The target is a peroxiredoxin from Staphylococcus. Its binding site is a patch of strands and neighboring loops, addressed here by a 92-residue minibinder. Every structure and binding outcome below is a computer prediction, and none has been measured.

Target sequence: MIEHDFYVKTHWEGGRNATGQISADHLNHEFSIPSELNGRGVGTNPDELLISAASGCITISLAATLERARLTFSKLIVNSKGTASLKDGLFKMEKIVHEPFIYVKTPSQKEKIENKINRLIKISDQNCMVSNSLRHNVKILIYPQVILE

Starting binder: NELPTPEERKEFLEQAAERAKEVWKELKKNNPELASGIKDEEEAAFLVAKRVSLEGRPYSPEEIAEIARKIAEKKLERKEAGLDNPFPVRDQ

A model of the two together, with the target as the first chain:
Amino acid sequence: MIEHDFYVKTHWEGGRNATGQISADHLNHEFSIPSELNGRGVGTNPDELLISAASGCITISLAATLERARLTFSKLIVNSKGTASLKDGLFKMEKIVHEPFIYVKTPSQKEKIENKINRLIKISDQNCMVSNSLRHNVKILIYPQVILE
Amino acid sequence: NELPTPEERKEFLEQAAERAKEVWKELKKNNPELASGIKDEEEAAFLVAKRVSLEGRPYSPEEIAEIARKIAEKKLERKEAGLDNPFPVRDQ
């Protein structure tokens, strides 16, 4: 087994109405408790950070998978939705839905991608470390579309 | 010694969630503009229970009703300020 470490630091001073800082090699951002939960309502929050990690990971994996398959596309837009639950007194992210939109310029490009899309999505999800880490506890659903510009 | 057990926590969060559903249904009937910031009774229940969870103690039915109304007010404020808009590209 080969291992590698990633580091994140959070800093927080005060109670529910405080702001904090998340710091990593390539991330430096405020976070706080949302205002509807009686918090400061500034910066990001852990729920959208989790969804963001999943969304970014699947986007990168799909782009790489398309490139390795030599399938031409102009851009990717991935909309992602996380659904949280309260069950047996526990809050958790129940599922994350990704809706990738793969933009192409010609009908030939569209057909080539569509003919392989189920396999491309499966490979992308398998190559995504965040998806692999979440899959046993969070339902991950991916509904792609290929859009002719 | 002040921390609730996992079973106590489960019980008061479930009670808060159920009371929040009742309050939201009444709010939707009696003040639909205020209720419009919240999608449905499940969202109301979730947000109220989540806020109660952060407080870490059981709340009375009257206190839960007040929390539910305050959450609806905050959600409406955000909606009116345009801060709750989804991504405009897709409705899926």

Edited residues always belong to the binder, and the residues they contact belong to the target. Each mutant is built from, and compared with, the best design so far.

## Mutant 1

Q: Lys10 in helix 1 rests on Asp88 and Gly89, forming a salt bridge with Asp88. Glu55 in helix 3 pairs with Arg16. Do p.Lys10Gln and p.Glu55Gly disrupt association with the target?

A: No, predicted association is essentially unaffected, and the starting design stays. Both salt bridges go, but Gln10 keeps the packing. New contacts may compensate, including a salt bridge from binder Lys50 to target Asp47.

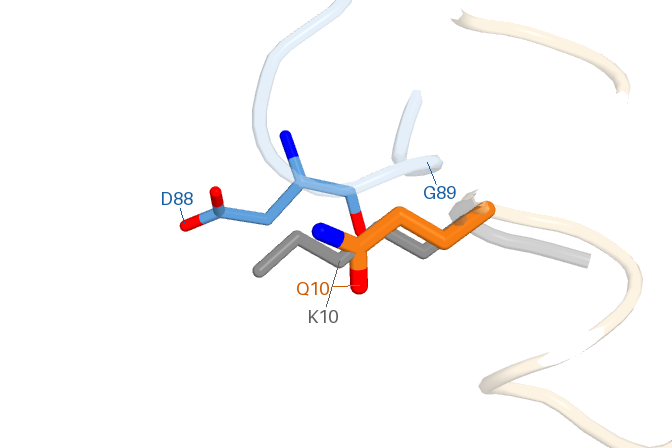
p.Lys10Gln beside target Asp88 and Gly89, with the old side chain gray, the new one orange and target residues blue. Here and below, any dashes link polar atoms that lie close in one sampled model; a bond that most other predictions lack is treated as absent in the text.

## Mutant 2

Q: Lys50 in helix 3 lies against Leu37 and Phe91, while Gln92, ending the tail loop, has no steady partner. Are p.Lys50Leu and p.Gln92His likely to reinforce the interaction?

A: No, the model suggests they undermine it. Leu50 keeps both partners, and His92 hydrogen-bonds to Glu99 and meets Tyr143. However, the pose shifts and binder Leu54 leaves target Leu37, perhaps outweighing those gains.

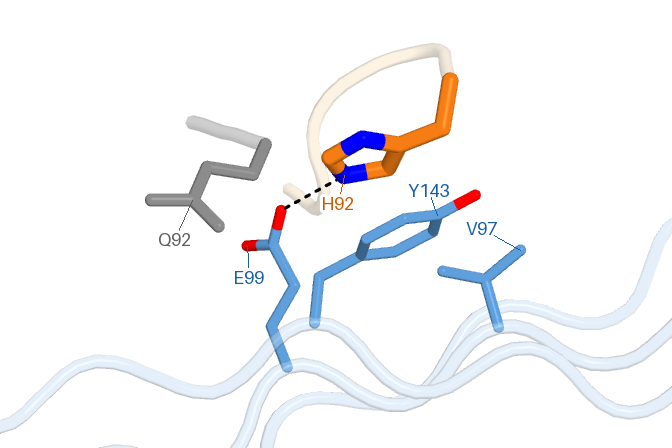
p.Gln92His near target Val97, Glu99 and Tyr143, with the old binder laid onto the new pose.

## Mutant 3

Q: Trp24 in helix 1 has no steady target contact. Lys50 touches Leu37 and Phe91, and its neighbor Arg51 touches Leu37 and Asn38. Do p.Trp24Tyr, p.Lys50Met and p.Arg51Trp bring a gain of affinity?

A: No, predicted affinity is about unchanged, so none is kept. Tyr24 stays out of contact, while Met50 and Trp51 retain the old partners. Nonpolar side chains can apparently replace the long carbon stretches of lysine and arginine here.

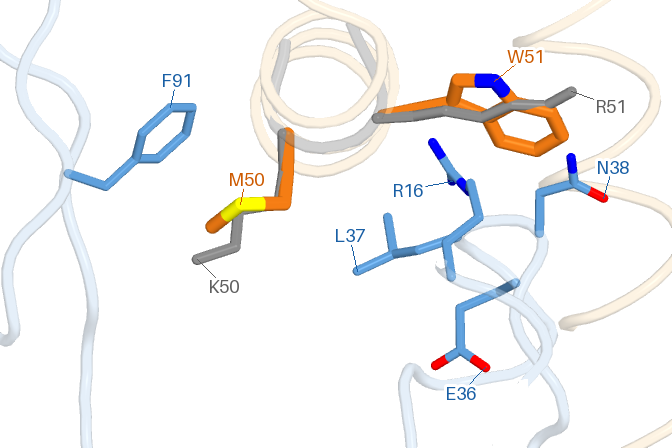
p.Arg51Trp and p.Lys50Met with target Arg16, Glu36, Leu37, Asn38 and Phe91.

## Mutant 4

Q: Glu14 in helix 1 sits near the like-charged Asp88, Lys50 contacts Leu37 and Phe91, and Ile71 in helix 4 grazes Glu36. What do p.Glu14Arg, p.Lys50Val and p.Ile71Tyr do to binding?

A: They greatly weaken predicted binding. The model finds no reliable placement, so contacts cannot explain the result. Valine may be too short or tyrosine too bulky, but no edit can be singled out.

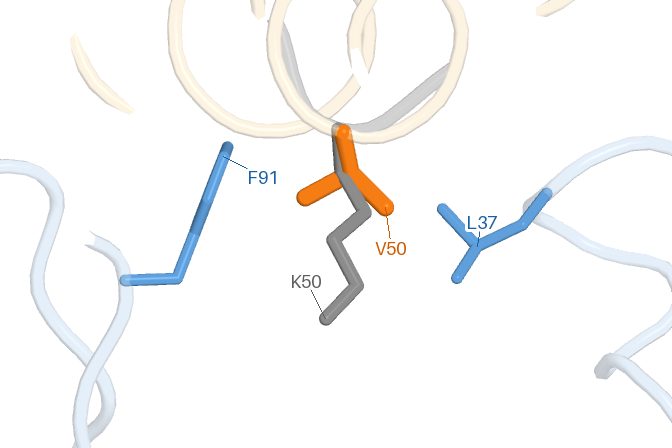
p.Lys50Val with target Leu37 and Phe91.

## Mutant 5

Q: In helix 3, Arg51 leans on Leu37 and Asn38, and Leu54 on Leu37. Is binding worse or better with p.Arg51Asp and p.Leu54Met?

A: Neither; modelled binding is about the same, and the starting design remains. Asp51 forms a salt bridge and a backbone hydrogen bond with Arg16, while Met54 meets Arg16 and Ile33. Both leave Leu37, so gains and losses may cancel.

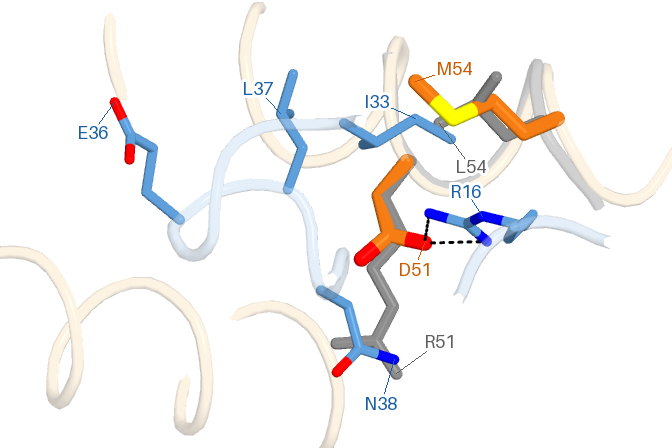
p.Arg51Asp and p.Leu54Met with target Arg16, Ile33, Glu36, Leu37 and Asn38.

## Mutant 6

Q: Phe46 in helix 3 covers Ala84, Ser85 and Phe91. Arg51 contacts Leu37 and Asn38, and Asp91 in the tail has no steady partner. Do p.Phe46Tyr, p.Arg51Trp and p.Asp91Glu impair binding?

A: No, they improve predicted binding, and all are carried forward. Tyr46 keeps the same partners, Trp51 adds Glu36, and Glu91 forms a salt bridge with Lys81, plausibly through its extra reach. Trp51 also appears in the neutral mutant 3, so the credit stays with the combination.

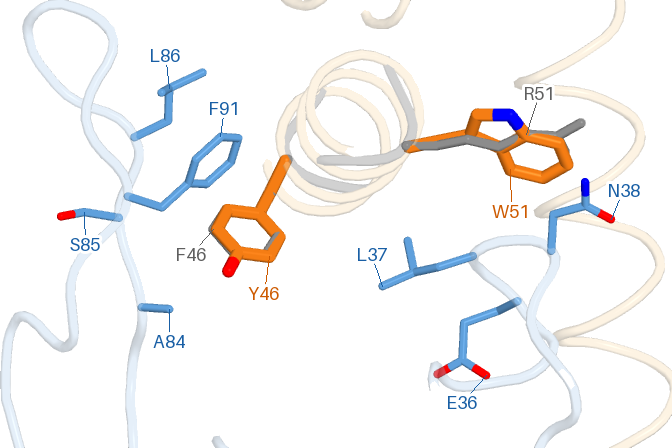
p.Phe46Tyr and p.Arg51Trp with target Glu36, Leu37, Asn38, Ala84, Ser85, Leu86 and Phe91.

## Mutant 7

Q: Ile71 brushes Glu36, and Phe87 in the tail rests on Asn79. Do p.Ile71Val and p.Phe87Tyr disrupt association?

A: No, association is predicted to be promoted, and both are kept. The new residues touch the same partners, but binder Pro88 gains a backbone hydrogen bond to target Asn79. The tail may be settling more closely against the strands.

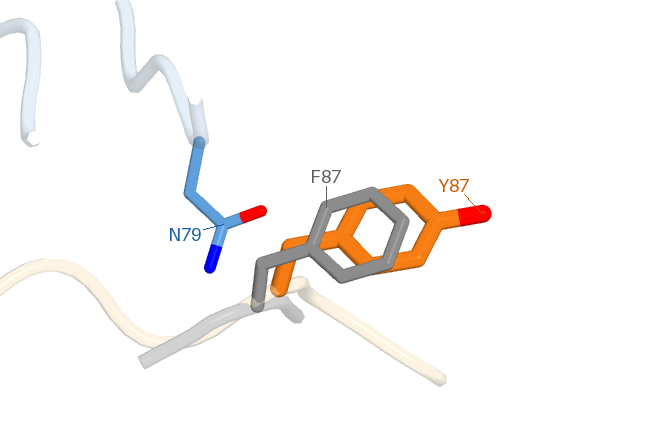
p.Phe87Tyr beside target Asn79.

## Mutant 8

Q: Arg78 in helix 4 skims Ser35 and Glu36. Val89 in the tail nestles among Asn79, Ser80, Lys81 and Val97. Are p.Arg78Asn and p.Val89Tyr likely to reinforce the interaction?

A: No, the model leaves it much as it is, and mutant 7 stays. Asn78 hydrogen-bonds to Ser35 and Glu36. Tyr89, possibly too large, has no steady contact, and binder Arg90 loses its bonds to target Glu99 and Pro144. The helix's gain may offset the tail's loss.

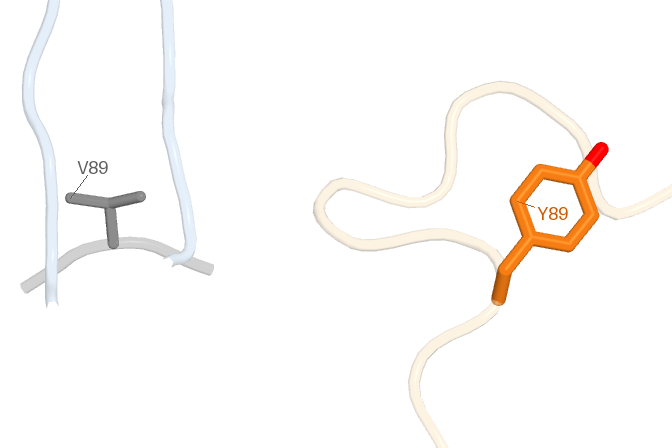
p.Val89Tyr, with the old binder laid onto the new pose and no target residue close enough to draw.

## Mutant 9

Q: Lys10 pairs with Asp88, and Arg78 lightly touches Ser35 and Glu36. Arg90 in the tail holds Glu99 by a salt bridge and a backbone hydrogen bond, and also bonds to Pro144's backbone. Do p.Lys10Met, p.Arg78Val and p.Arg90Leu bring a gain of affinity?

A: No, they reduce predicted affinity. Met10 keeps its packing without the salt bridge, Val78 loses contact, and Leu90 meets Ile77 instead. Binder Pro88 and Val89 also leave target Asn79, suggesting that the tail slips without its positive charge.

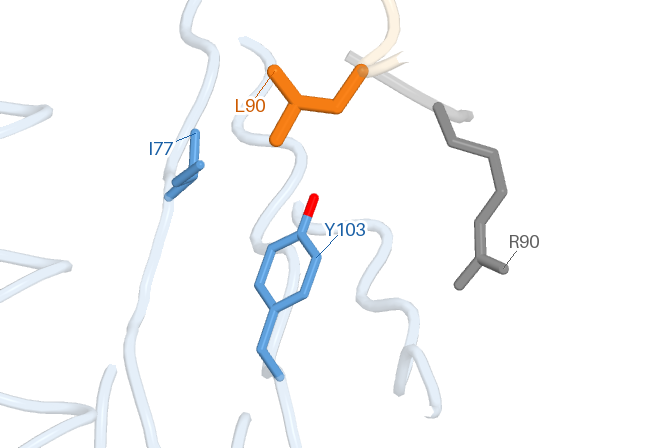
p.Arg90Leu near target Ile77 and Tyr103, with the old binder laid onto the new pose.

## Mutant 10

Q: Lys10 contacts Asp88 and Gly89, Arg78 grazes Ser35 and Glu36, and Val89 sits among Asn79, Ser80, Lys81 and Val97. What do p.Lys10Pro, p.Arg78Gln and p.Val89Ile do to binding?

A: They weaken predicted binding. Ile89 keeps valine's partners and Gln78 hydrogen-bonds to Ser35 and Glu36, but the tail loses its bonds to target Asn79 and Pro144. Pro10 gives up the salt bridge and, lacking a backbone amide hydrogen, may strain helix 1.

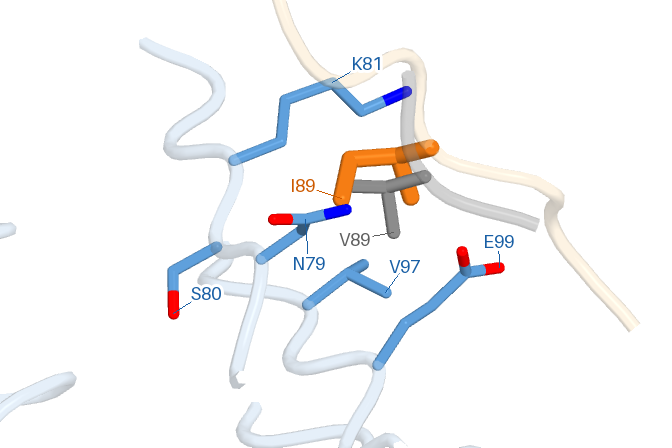
p.Val89Ile with target Asn79, Ser80, Lys81, Val97 and Glu99.

## Mutant 11

Q: Val71 is only just in contact with Glu36, while Val89 lies against Asn79, Ser80, Lys81 and Val97. Is binding worse or better with p.Val71Ala and p.Val89Leu?

A: Worse, by prediction. Ala71 still brushes Glu36, but Leu89 merely grazes Asn79, and the tail's bonds to target Asn79, Pro144 and Lys95 go. Leucine branches farther from the backbone than valine and may fit poorly, though Ala71 could also contribute.

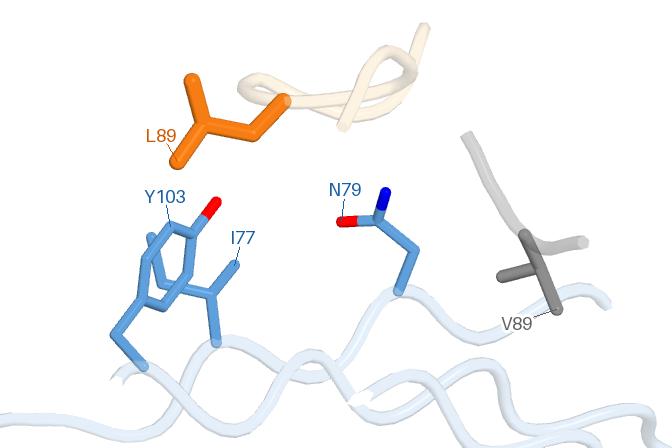
p.Val89Leu near target Ile77, Asn79 and Tyr103, with the old binder laid onto the new pose.

## Mutant 12

Q: Lys74 in helix 4 rests on Glu36, and Arg90 bonds to Glu99 and Pro144. Do p.Lys74Met and p.Arg90Met impair binding?

A: Yes, modelled binding is impaired. Met74 still meets Glu36, but Met90 has no steady partner, and binder Pro88 and Val89 again leave target Asn79. Methionine offers length without charge, so this echoes mutant 9 in suggesting that arginine helps secure the tail.

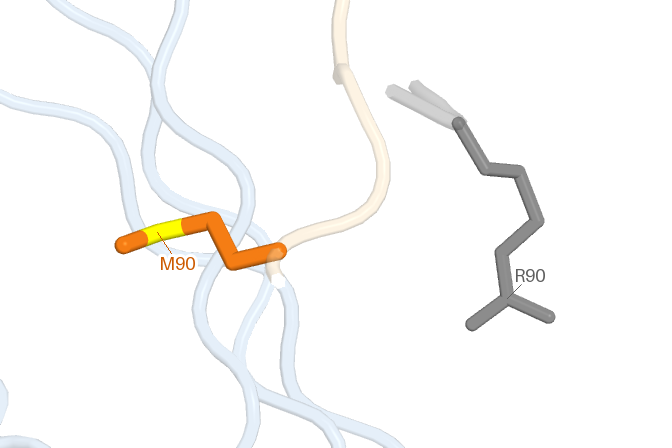
p.Arg90Met, with the old binder laid onto the new pose and no target residue close enough to draw.

## Mutant 13

Q: Tyr46 covers Ala84, Ser85 and Phe91. Glu91 touches Val97 and forms salt bridges with Lys81 and Lys95. Do p.Tyr46Ala and p.Glu91Met disrupt association?

A: Yes, predicted association is severely disrupted. Ala46 scarcely reaches Phe91, Met91 has no steady contact, and the tail loosens from target Asn79. Removing an aromatic ring and a charge together probably weakens separate anchors, in unknown shares.

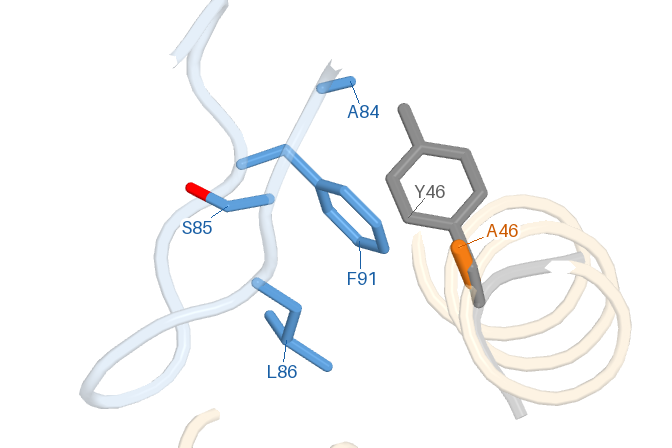
p.Tyr46Ala with target Ala84, Ser85, Leu86 and Phe91.

## Mutant 14

Q: Leu54 lies against Arg16 and Leu37, and Lys74 against Glu36. Are p.Leu54Asp and p.Lys74Leu likely to reinforce the interaction?

A: No, they are predicted to undermine it. Asp54 gains a salt bridge with Arg16 but leaves Leu37, and Leu74 adds Asn38. The tail also loses salt bridges to target Glu99 and Lys95. A charge at 54 may sit poorly near Leu37, as may an uncharged residue at 74 beside acidic Glu36.

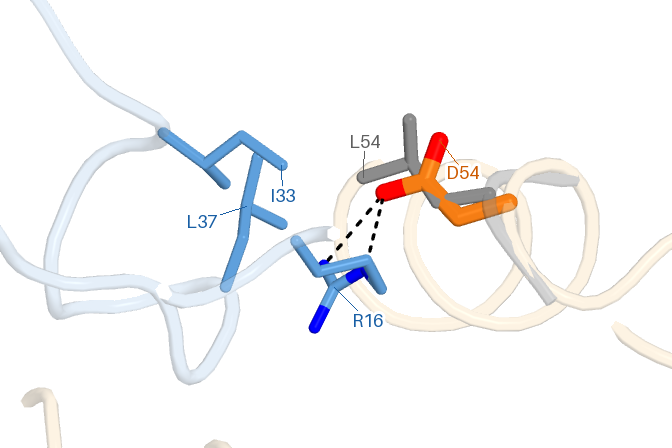
p.Leu54Asp with target Arg16, Ile33 and Leu37.

## Mutant 15

Q: Val71 skims Glu36, Tyr87 rests on Asn79, and Val89 contacts Asn79, Ser80, Lys81 and Val97. Do p.Val71Ala, p.Tyr87His and p.Val89Thr bring a gain of affinity?

A: No, computed affinity falls. Ala71 still skims Glu36, and His87 and Thr89 both hydrogen-bond to Asn79. But Thr89 trades valine's packing for Phe101, and binder Pro88 loses its backbone bond. The polar side chains may draw the tail out of register.

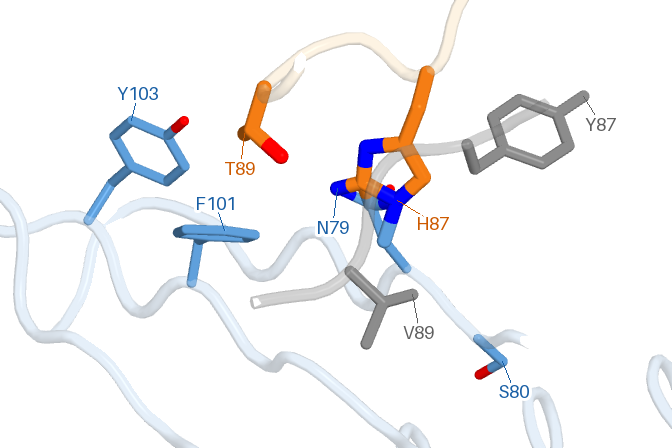
p.Val89Thr and p.Tyr87His near target Asn79, Ser80, Phe101 and Tyr103, with the old binder laid onto the new pose.

## Mutant 16

Q: In the tail, Pro86 has no steady partner and Gln92 grazes Tyr143. What do p.Pro86Lys and p.Gln92Arg do to binding?

A: They strengthen predicted binding, and both are carried forward. Lys86 stays out of contact, Arg92 still only grazes Tyr143, and binder Arg90 even loses its bond to target Pro144. The contacts do not explain this gain.

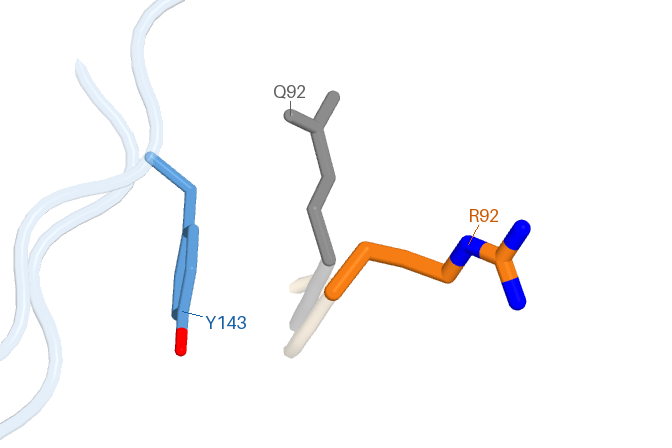
p.Gln92Arg beside target Tyr143.

## Mutant 17

Q: Trp51 spans Glu36, Leu37 and Asn38, Tyr87 rests on Asn79, and Arg92 brushes Tyr143. Is binding worse or better with p.Trp51Gln, p.Tyr87Phe and p.Arg92Gln?

A: Worse, the model predicts. Gln51 reaches only Leu37, while Phe87 and Gln92 keep the existing contacts. Reduced coverage of the target loop is a plausible cause, but two earlier edits are also reversed here.

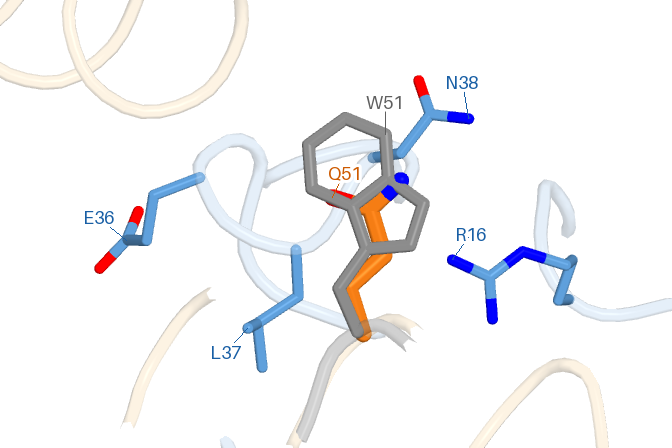
p.Trp51Gln with target Arg16, Glu36, Leu37 and Asn38.

## What the target wants

The best design overall is mutant 16, with a confidently modelled interface and far better predicted binding than the start. It carries p.Phe46Tyr, p.Arg51Trp, p.Ile71Val, p.Pro86Lys, p.Phe87Tyr, p.Asp91Glu and p.Gln92Arg.

Final binder: NELPTPEERKEFLEQAAERAKEVWKELKKNNPELASGIKDEEEAAYLVAKWVSLEGRPYSPEEIAEIARKVAEKKLERKEAGLDNKYPVRER

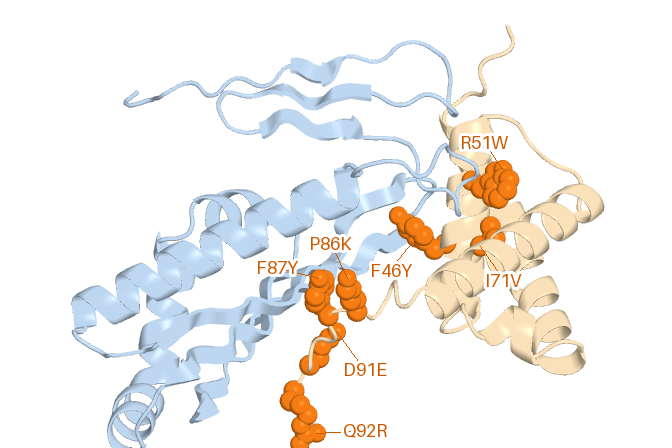
The final complex, with the target pale blue, the binder pale orange and side chains that differ from the start as orange spheres.

The predictions favor a binder whose helix 3 covers target Phe91 and Leu37. That means an aromatic ring at binder position 46, a long side chain at 50, a broad one such as tryptophan at 51, and a nonpolar one at 54. Binder Lys74 and Lys75 flank target Glu36, while the salt bridges from binder Lys10 and Glu55 appear more dispensable.

Along the target's strands, the predictions favor a tail with Tyr87 and the Pro88 backbone at target Asn79, compact Val89 against target Val97, Arg90 paired with target Glu99, and Glu91 paired with target Lys81 and Lys95.

They disfavor designs that remove the ring at binder position 46, the charge at 90 or 91, or the nonpolar side chain at 54, and no replacement for Val89 comes with a gain. Because every mutant combines edits, these preferences are inferences. Side-chain hydrogen bonds gained at the expense of the tail's existing contacts bring no predicted improvement.